# Mutating a minibinder against a Nudix hydrolase domain-containing protein

The target is a Nudix hydrolase domain-containing protein: MFTGRRSPGETCTTPSRPTKSGGVDMADEAHLNPAVTVDAIALRKGVAGTEALLIRRGEQPWKGRLAFPGGFVDRGEDPEHAVLRELTEETGVTGFKPTLFAVHGDPRRDPRQHIVAIFYKVSVNPDAVPFAGDDAMHAKWVSIDGLHAEQMAGDHIRIIERLRE

The starting design is a 77-residue minibinder: GRRARRRRLRALYRRLRQLAQLLIRLLKRRRKEQRRAIQRGQSPEDDERLQKINRAIFRVILALTRAMERIAAALRQ

In silico complex, binder last:
Amino acid sequence: MFTGRRSPGETCTTPSRPTKSGGVDMADEAHLNPAVTVDAIALRKGVAGTEALLIRRGEQPWKGRLAFPGGFVDRGEDPEHAVLRELTEETGVTGFKPTLFAVHGDPRRDPRQHIVAIFYKVSVNPDAVPFAGDDAMHAKWVSIDGLHAEQMAGDHIRIIERLRE
Amino acid sequence: GRRARRRRLRALYRRLRQLAQLLIRLLKRRRKEQRRAIQRGQSPEDDERLQKINRAIFRVILALTRAMERIAAALRQ
């Protein structure tokens, strides 16, 4: 234990010597840090105003809700590369010139684990059609003016609110 | 016209090539994630990253199939 106990010592009622030995070597202890995800904010001018390219989540949490295309940054991968990769994997759309927009870092924001999400604005061809438009249930251009919190996964509504400002 | 049909076919073949390249990248990523899951002693079918990759592969295969159908239709005209 480092010499600076940050908590009151009352929690020592559990066995003060749990036999959690120090047998874990450095290779086994890797990856206790939060996971990092990236999300792509691809925008275009639509008939009724600004549209965002969104996907419908296929897995929990928030299955069935809309989200910005995104996913985990791989070990050894630059987050800017990751966001372009995830955009293409989720939508078939090629992106360019990612620009940092926001970081959502609340430790409880994602019920799966502690996930820090980096949101990038990404340039795209405004005529791009995600997966030829024949899977509109998965990926589509959506007007940001009509989106409500209950339609969005997690805290992605906060990004929509900032884009409206 | 004949020129418009050629332009449409070139665009469809370019799209087919792009989708095929994406499928290849997804398949390579799936193998990498499968190896990582095994190294951690985890079942690959329970891995959320693998589940997401498999759904992306499925969507790309559907898009490929539809692109091929459009090419076939254009060739019949």
């Amino acid at each position: 234990m480092f010499t600076g106990r940050r908590s009151p010592g009352e929690t020592c009622t559990t066995p003060s010597r749990p036999t959690k030995s120090g047998g874990v070597d450095m290779a086994d202890e890797a990856h206790l840090n939060p996971a990092v995800t990236v999300d792509a904010i691809a925008l275009r001018k639509g008939v009724a105003g600004t549209e965002a390219l969104l996907i419908r989540r296929g897995e929990q949490p928030w299955k069935g809700r809309l989200a910005f295309p995104g996913g985990f940054v791989d070990r050894g991968e630059d987050p800017e590369h990751a966001v372009l990769r995830e955009l293409t994997e989720e939508t078939g759309v090629t992106g360019f010139k990612p620009t940092l927009f926001a970081v959502h870092g609340d430790p409880r924001r994602d019920p799966r684990q502690h996930i820090v999400a980096i949101f990038y604005k990404v340039s795209v061809n405004p005529d791009a059609v995600p997966f030829a438009g024949d899977d509109a249930m998965h990926a589509k251009w959506v007007s940001i003016d009509g989106l409500h919190a209950e339609q969005m996964a997690g805290d992605h509504i906060r990004i929509i609110e900032r884009l409206r400002e | 016209g004949r020129r418009a049909r050629r332009r449409r076919l070139r665009a469809l073949y370019r799209r087919l090539r792009q989708l095929a390249q994406l499928l290849i990248r997804l398949l390579k990523r799936r193998r990498k994630e499968q190896r990582r899951a095994i190294q951690r002693g985890q079942s690959p079918e329970d891995d959320e990253r693998l589940q997401k990759i498999n759904r992306a592969i499925f969507r790309v295969i559907l898009a490929l199939t539809r692109a091929m159908e459009r090419i076939a239709a254009a060739l019949r005209q």

All structures and binding effects here are computed rather than measured, and they may be mistaken.

## 1. What does K28A do?

Binder K28, in helix 1, makes no lasting contact with the target.

Result: Predicted affinity is essentially unchanged, and the starting design remains the incumbent. Alanine finds no partner either, so this lysine seems to contribute little.

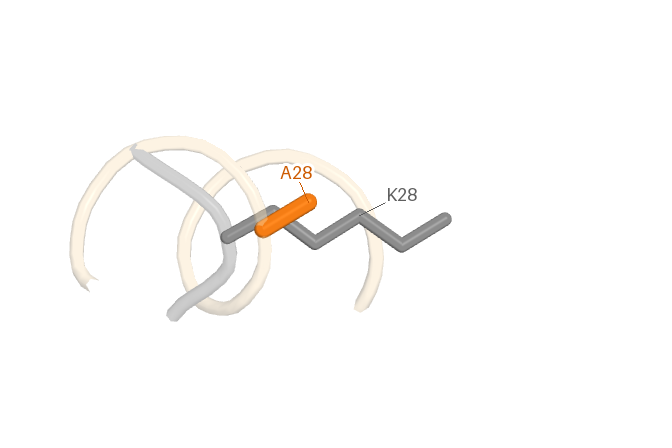
K28A, with the old side chain gray and the new one orange; target residues, blue in other close-ups, are too distant to draw. Dashes in these pictures mark polar contacts in a single prediction; the description keeps to bonds found in a majority of the models.

## 2. How does L22E fare?

Binder L22, also in helix 1, rests against target T88 and E89.

Result: The mutation is predicted to destabilize the complex severely and is dropped. The binder can no longer be placed reliably. Glutamate probably sacrifices nonpolar packing while bringing a negative charge up to target E89.

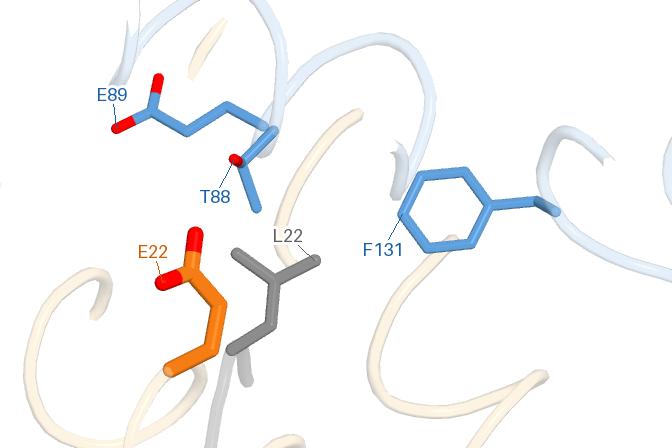
L22E beside target T88, E89 and F131.

## 3. What happens with L26I + A63L?

Binder L26 lies against target E89, while A63, in helix 2, grazes target F131.

Result: The candidate scores far below the incumbent. No dependable binding arrangement emerges. Isoleucine branches closer to the backbone and may fit poorly, or leucine may crowd the space beside target F131; the pair cannot tell us which.

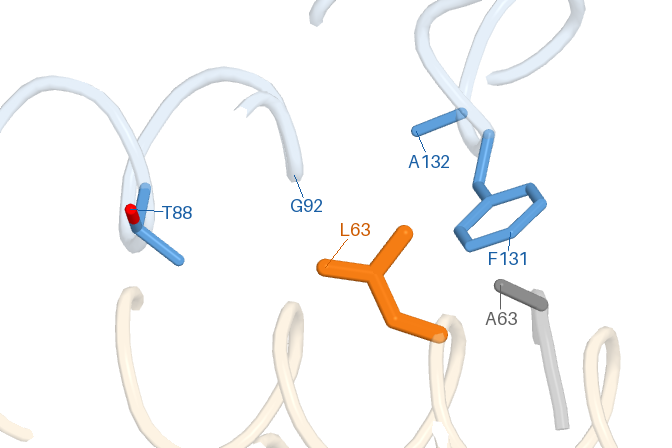
A63L with target T88, G92, F131 and A132.

## 4. What about E33Y + K52L + R59K + A63S?

Binder E33 sits near the similarly charged target D74. Binder K52 forms salt bridges with target E86 and E90 and hydrogen-bonds to the backbone of target G70. Binder R59 packs against and hydrogen-bonds to target H138, and binder A63 brushes target F131.

Result: Predicted affinity is much lower, so the incumbent stays. The complex has no trustworthy structure. Removing the charge of K52 is a plausible cause, though any of the mutations could contribute.

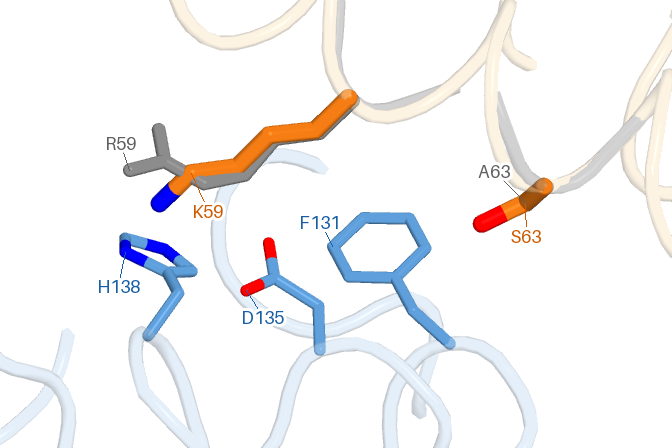
R59K and A63S, overlaid on the earlier design's pose, with target F131, D135 and H138.

## 5. What does R25N do?

Binder R25, in helix 1, has no regular partner on the target.

Result: The candidate is predicted to bind more tightly and becomes the incumbent, carrying R25N forward. Asparagine has no regular partner either, so direct contacts do not explain the gain. Removing a positive charge in the neighborhood of target R85 might ease repulsion.

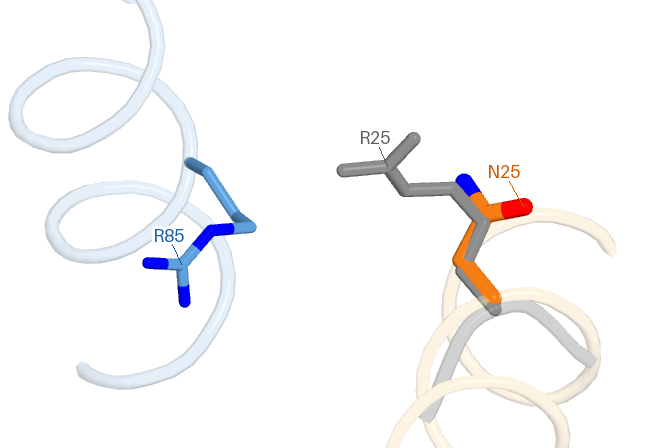
R25N with target R85.

## 6. How does R49W + R59S fare?

Both positions are in helix 2. In the incumbent, R49 leans on target F72, while R59 makes a salt bridge with target E90 alongside its packing and hydrogen bonding with target H138.

Result: This pair is far inferior by the score and is discarded. Its placement on the target is uncertain. Tryptophan may be too bulky, and serine is probably too short to reach the partners of R59, but neither effect is isolated.

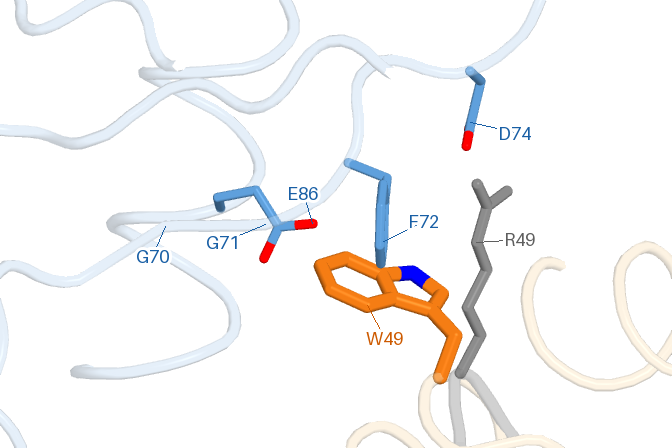
R49W, overlaid on the earlier design's pose, with target G70, G71, F72, D74 and E86.

## 7. What happens with R29K + R36Q?

From helix 1, binder R29 forms salt bridges with target D74 and E89 and lies against target R85 despite their shared charge. Binder R36 only skims target D74 and R75.

Result: The candidate is predicted to bind much more weakly, and the incumbent holds. Binder K29 keeps the bridge to target E89 and stays near R85, but loses the packing there and the bridge to D74. Binder Q36 makes no lasting contact. Elsewhere, binder R15 gains a hydrogen bond to the target G92 backbone, and binder E33 no longer sits close to D74. Arginine's broad charged group may span the target's acids in a way lysine cannot, although R36Q could share the blame.

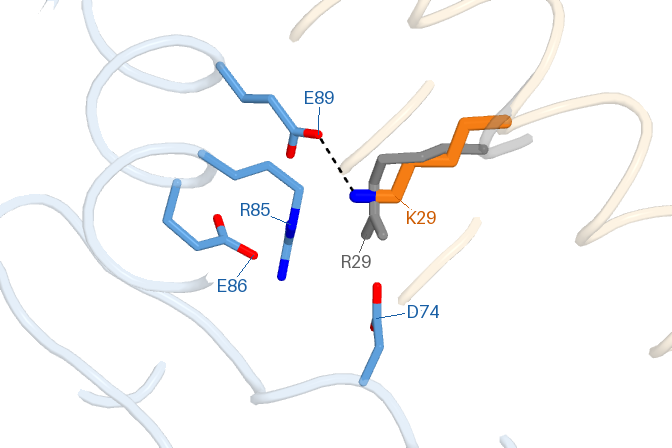
R29K among target D74, R85, E86 and E89.

## 8. What about L22A + L26N?

Binder L22 nestles against target T88, E89 and F131 in the incumbent. One helical turn along, L26 also meets target E89.

Result: Together they are predicted to destabilize the complex greatly, and neither is kept. No reliable bound structure is found. A smaller residue and a polar one likely strip away the nonpolar surface that seats helix 1.

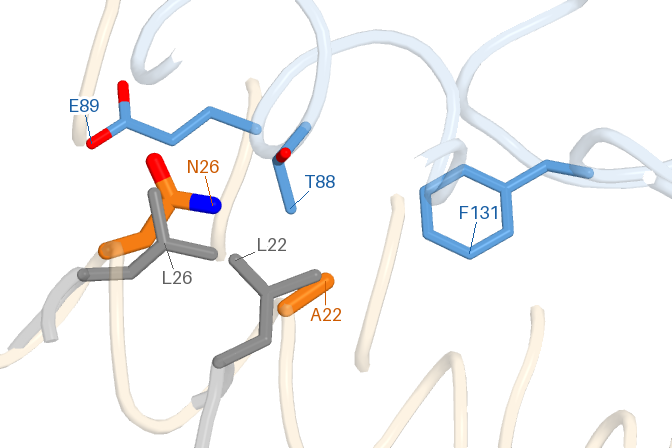
L22A and L26N with target T88, E89 and F131.

## 9. What does A4R + L22A + E33Q + K52R do?

Binder A4 has no consistent contact, L22 packs against target T88, E89 and F131, and E33 lies near target D74. Binder K52 engages target G70, E86 and E90.

Result: The combination scores far below the incumbent and is set aside. Its binding geometry is too uncertain to read. L22A appears in another steep decline, which suggests lost packing, but K52R also alters a well-connected residue.

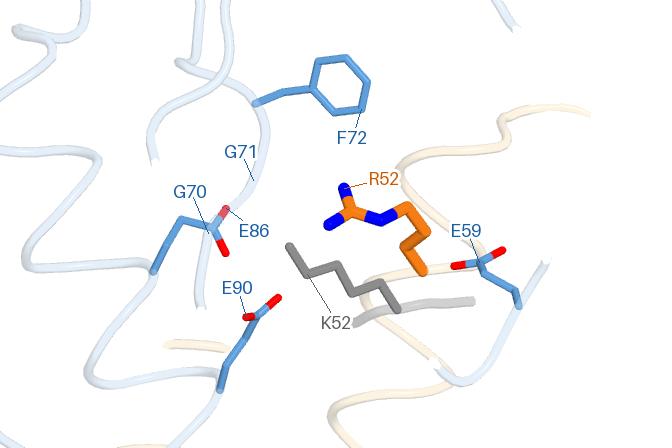
K52R with target E59, G70, G71, F72, E86 and E90.

## 10. How does Q18E + A56S + V60A + R70Q fare?

Binder Q18, in helix 1, has no steady partner. In helix 2, A56 lightly touches target E89, V60 rests on target F131, and R70 forms a salt bridge with target D134.

Result: Predicted affinity is higher, and all four mutations enter the incumbent. Binder S56 packs against target E89 and hydrogen-bonds to its backbone. Binder A60 only grazes target F131, while E18 and Q70 have no lasting contacts. Elsewhere, binder R15 gains a hydrogen bond to the target G92 backbone, binder L19 leaves F131, and binder R59 loses its bridge to target E90. Serine's small hydroxyl group is an appealing explanation, but no candidate tests it alone.

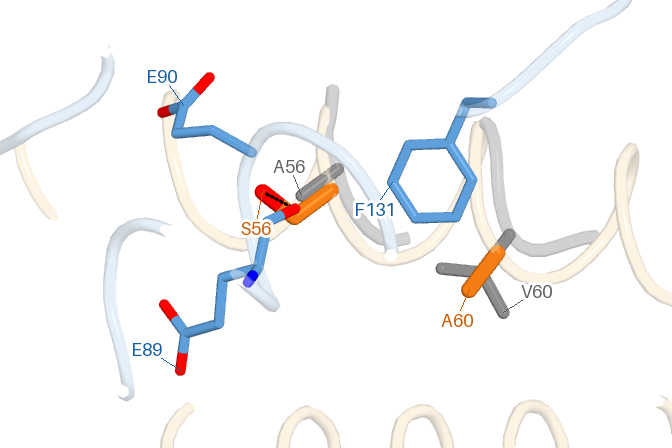
A56S and V60A with target E89, E90 and F131.

## 11. What happens with K52R + R66L?

Binder K52 bonds to the target G70 backbone, pairs with target E86 and E90, and packs against E90. Farther along helix 2, R66 lies against target G133.

Result: The candidate is inferior by the score and is not adopted. Binder R52 preserves the hydrogen bond and salt bridges but loses the packing, and L66 just brushes target A132. Arginine may offer a suitable charge in a less suitable shape, though R66L could also be responsible.

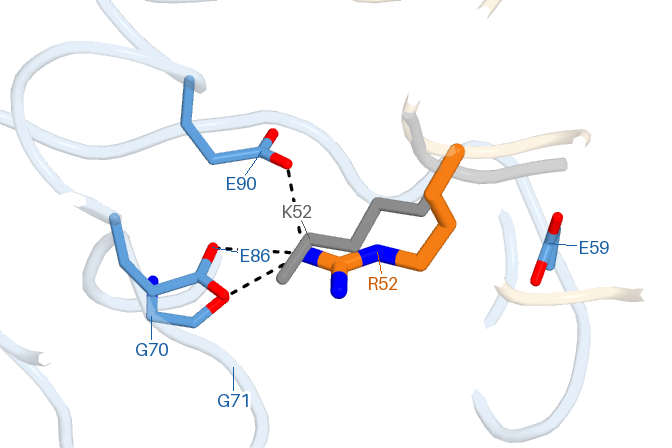
K52R beside target E59, G70, G71, E86 and E90.

## 12. What does K52L do alone?

Only the binder lysine that engages target G70, E86 and E90 changes here.

Result: Binding is predicted to be far weaker, so lysine stays. The binder has no convincing position on the target. Leucine can neither balance the acidic side chains nor donate a side-chain hydrogen bond, which likely explains the drop and could have been enough to sink candidate 4.

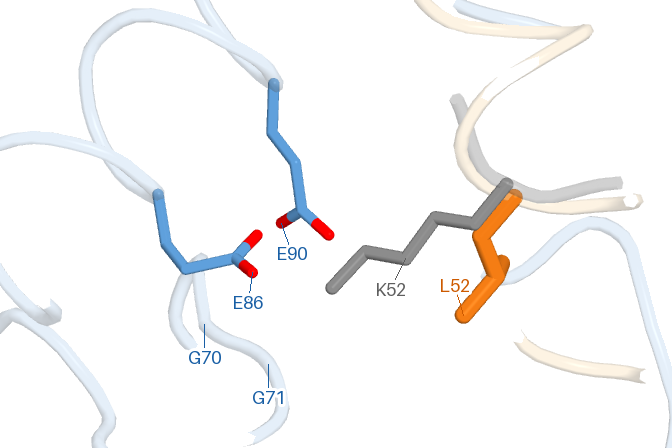
K52L with target G70, G71, E86 and E90.

## 13. What about E33H + F58K?

Binder E33 still places its negative charge near target D74. Binder F58, in helix 2, makes no persistent target contact.

Result: The pair is predicted to stabilize the complex and joins the incumbent. Binder H33 hydrogen-bonds to target D74, whereas K58 finds no steady partner. Exchanging repulsion for a hydrogen bond is the likelier reason, although added positive charge from F58K may help near this acidic site.

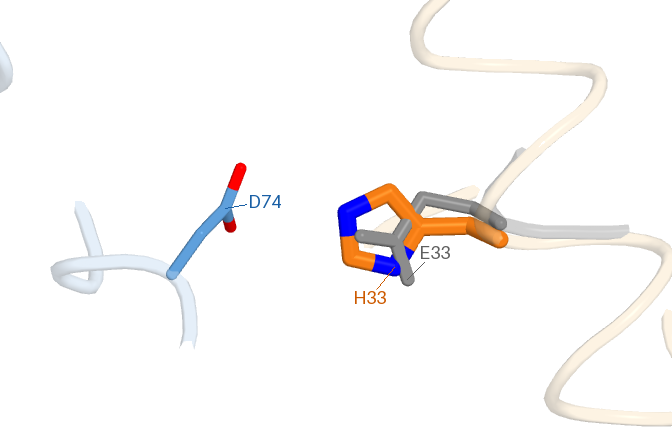
E33H beside target D74.

## 14. How does L27F + L64I fare?

Neither binder L27, in helix 1, nor L64, in helix 2, consistently touches the target.

Result: The candidate scores about level with the incumbent, which stays. The replacements do not engage the target either, and their nonpolar character probably lets them stand in for leucine.

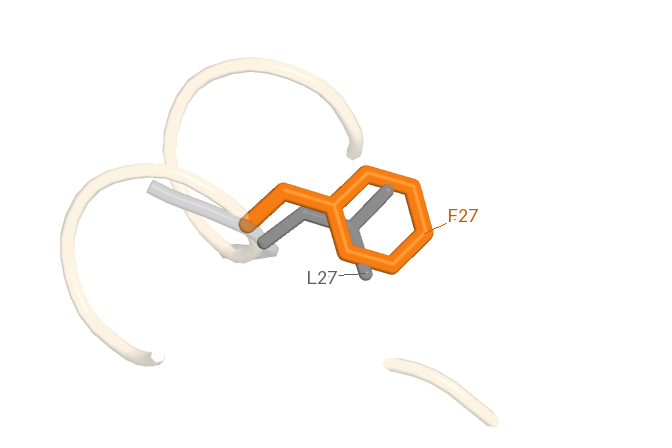
L27F, with no target residue near enough to draw.

## 15. What does R14A do?

Binder R14 sits in helix 1 without a lasting target contact.

Result: Predicted affinity hardly moves, and the mutation is not kept. Alanine likewise has no partner. Set beside R25N, this suggests that removing an unpaired arginine is no general route to improvement.

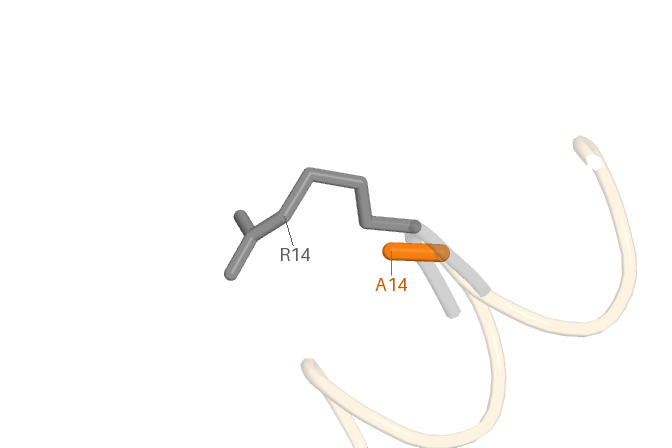
R14A, with no target residue close enough to show.

## 16. What happens with E48K?

Binder E48, in helix 2, forms a salt bridge with target R112 but also lies near the negatively charged target E59.

Result: By the score the two designs are comparable, so E48 remains. Lysine makes no steady contact. Losing an attraction and a repulsion together may leave the balance unchanged.

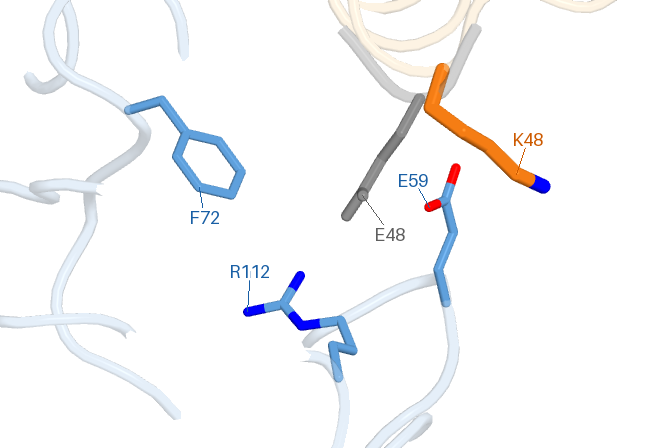
E48K with target E59, F72 and R112.

## 17. What about K32M + S43P + R49E + R66Q?

Binder K32 skims target D74 and R75, and S43, in the binder's loop, has no regular contact. Binder R49 rests on target F72 and bridges to D74, while binder R66 grazes target A132, G133 and D134.

Result: The candidate is predicted to bind about as tightly as the incumbent and is not adopted. Binder M32 and Q66 lightly touch target D74 and A132, respectively, and P43 stays unengaged. Binder E49 loses the arginine's contacts and sits near the acidic target D74 and E86. That looks unfavorable, and the contacts do not explain why it is tolerated.

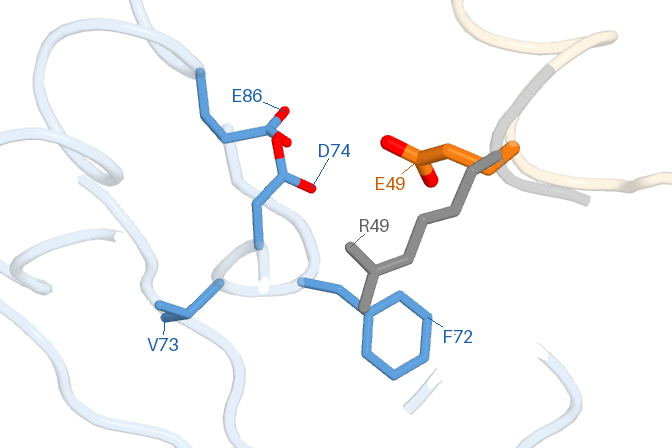
R49E with target F72, V73, D74 and E86.

## 18. How does T65L fare?

Binder T65, in helix 2, has no consistent target partner.

Result: The predicted stability of the complex is about the same, and the incumbent stands. Leucine also makes no lasting contact, so its extra nonpolar surface apparently goes unused.

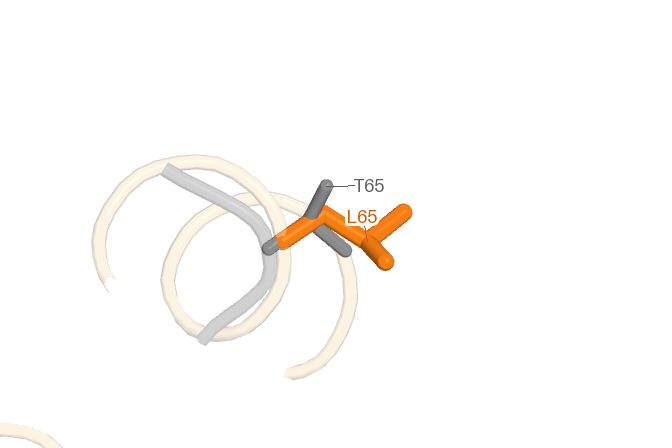
T65L, with no target residue within drawing distance.

## The resulting design

The best design overall is candidate 13, which carries Q18E + R25N + E33H + A56S + F58K + V60A + R70Q. It scores far above the starting design, and its interface is predicted with confidence.

Its sequence is: GRRARRRRLRALYRRLRELAQLLINLLKRRRKHQRRAIQRGQSPEDDERLQKINRSIKRAILALTRAMEQIAAALRQ

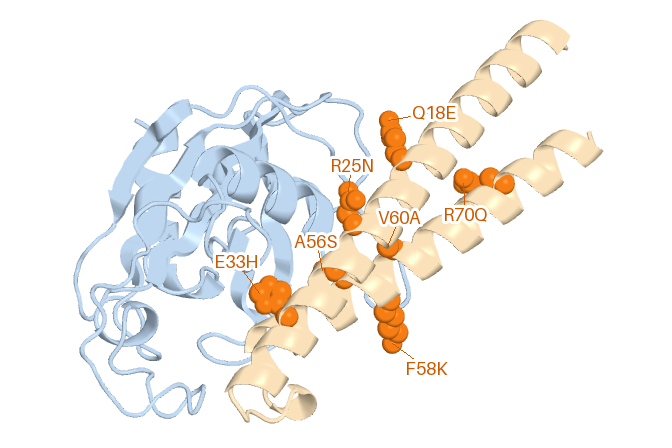
The whole final complex, with the target pale blue, the binder pale orange and side chains that differ from the start as orange spheres.

## What does this target want from a binder?

The predictions favor well-placed positive charges facing the target's acidic residues. The clearest case is lysine at binder position 52, which reaches target E86, E90 and the G70 backbone. Arginine appears preferred at binder 29, between target D74 and E89, and at binder 59, against target E90, F131 and H138, although both were changed only alongside other mutations.

They also favor nonpolar packing around target T88, E89 and F131. Leucine at binder 22 has the firmest support. Combined mutations suggest keeping leucine at 26 and a small alanine at 63, which rests against target F131 in the final model.

The higher-scoring designs add hydrogen bonds from binder H33 to target D74 and from binder S56 to the target E89 backbone, though neither mutation was tested alone. Asparagine at binder 25 is the only isolated gain, and it comes without a steady contact.

The predictions argue against an acidic residue at binder 22 or a nonpolar one at 52 and, less certainly, against shrinking the interface leucines or shortening R29 and R59. Not every salt bridge appears to need preserving: candidates that reverse the charge at binder 48 or 49 have about the same predicted affinity as the incumbent.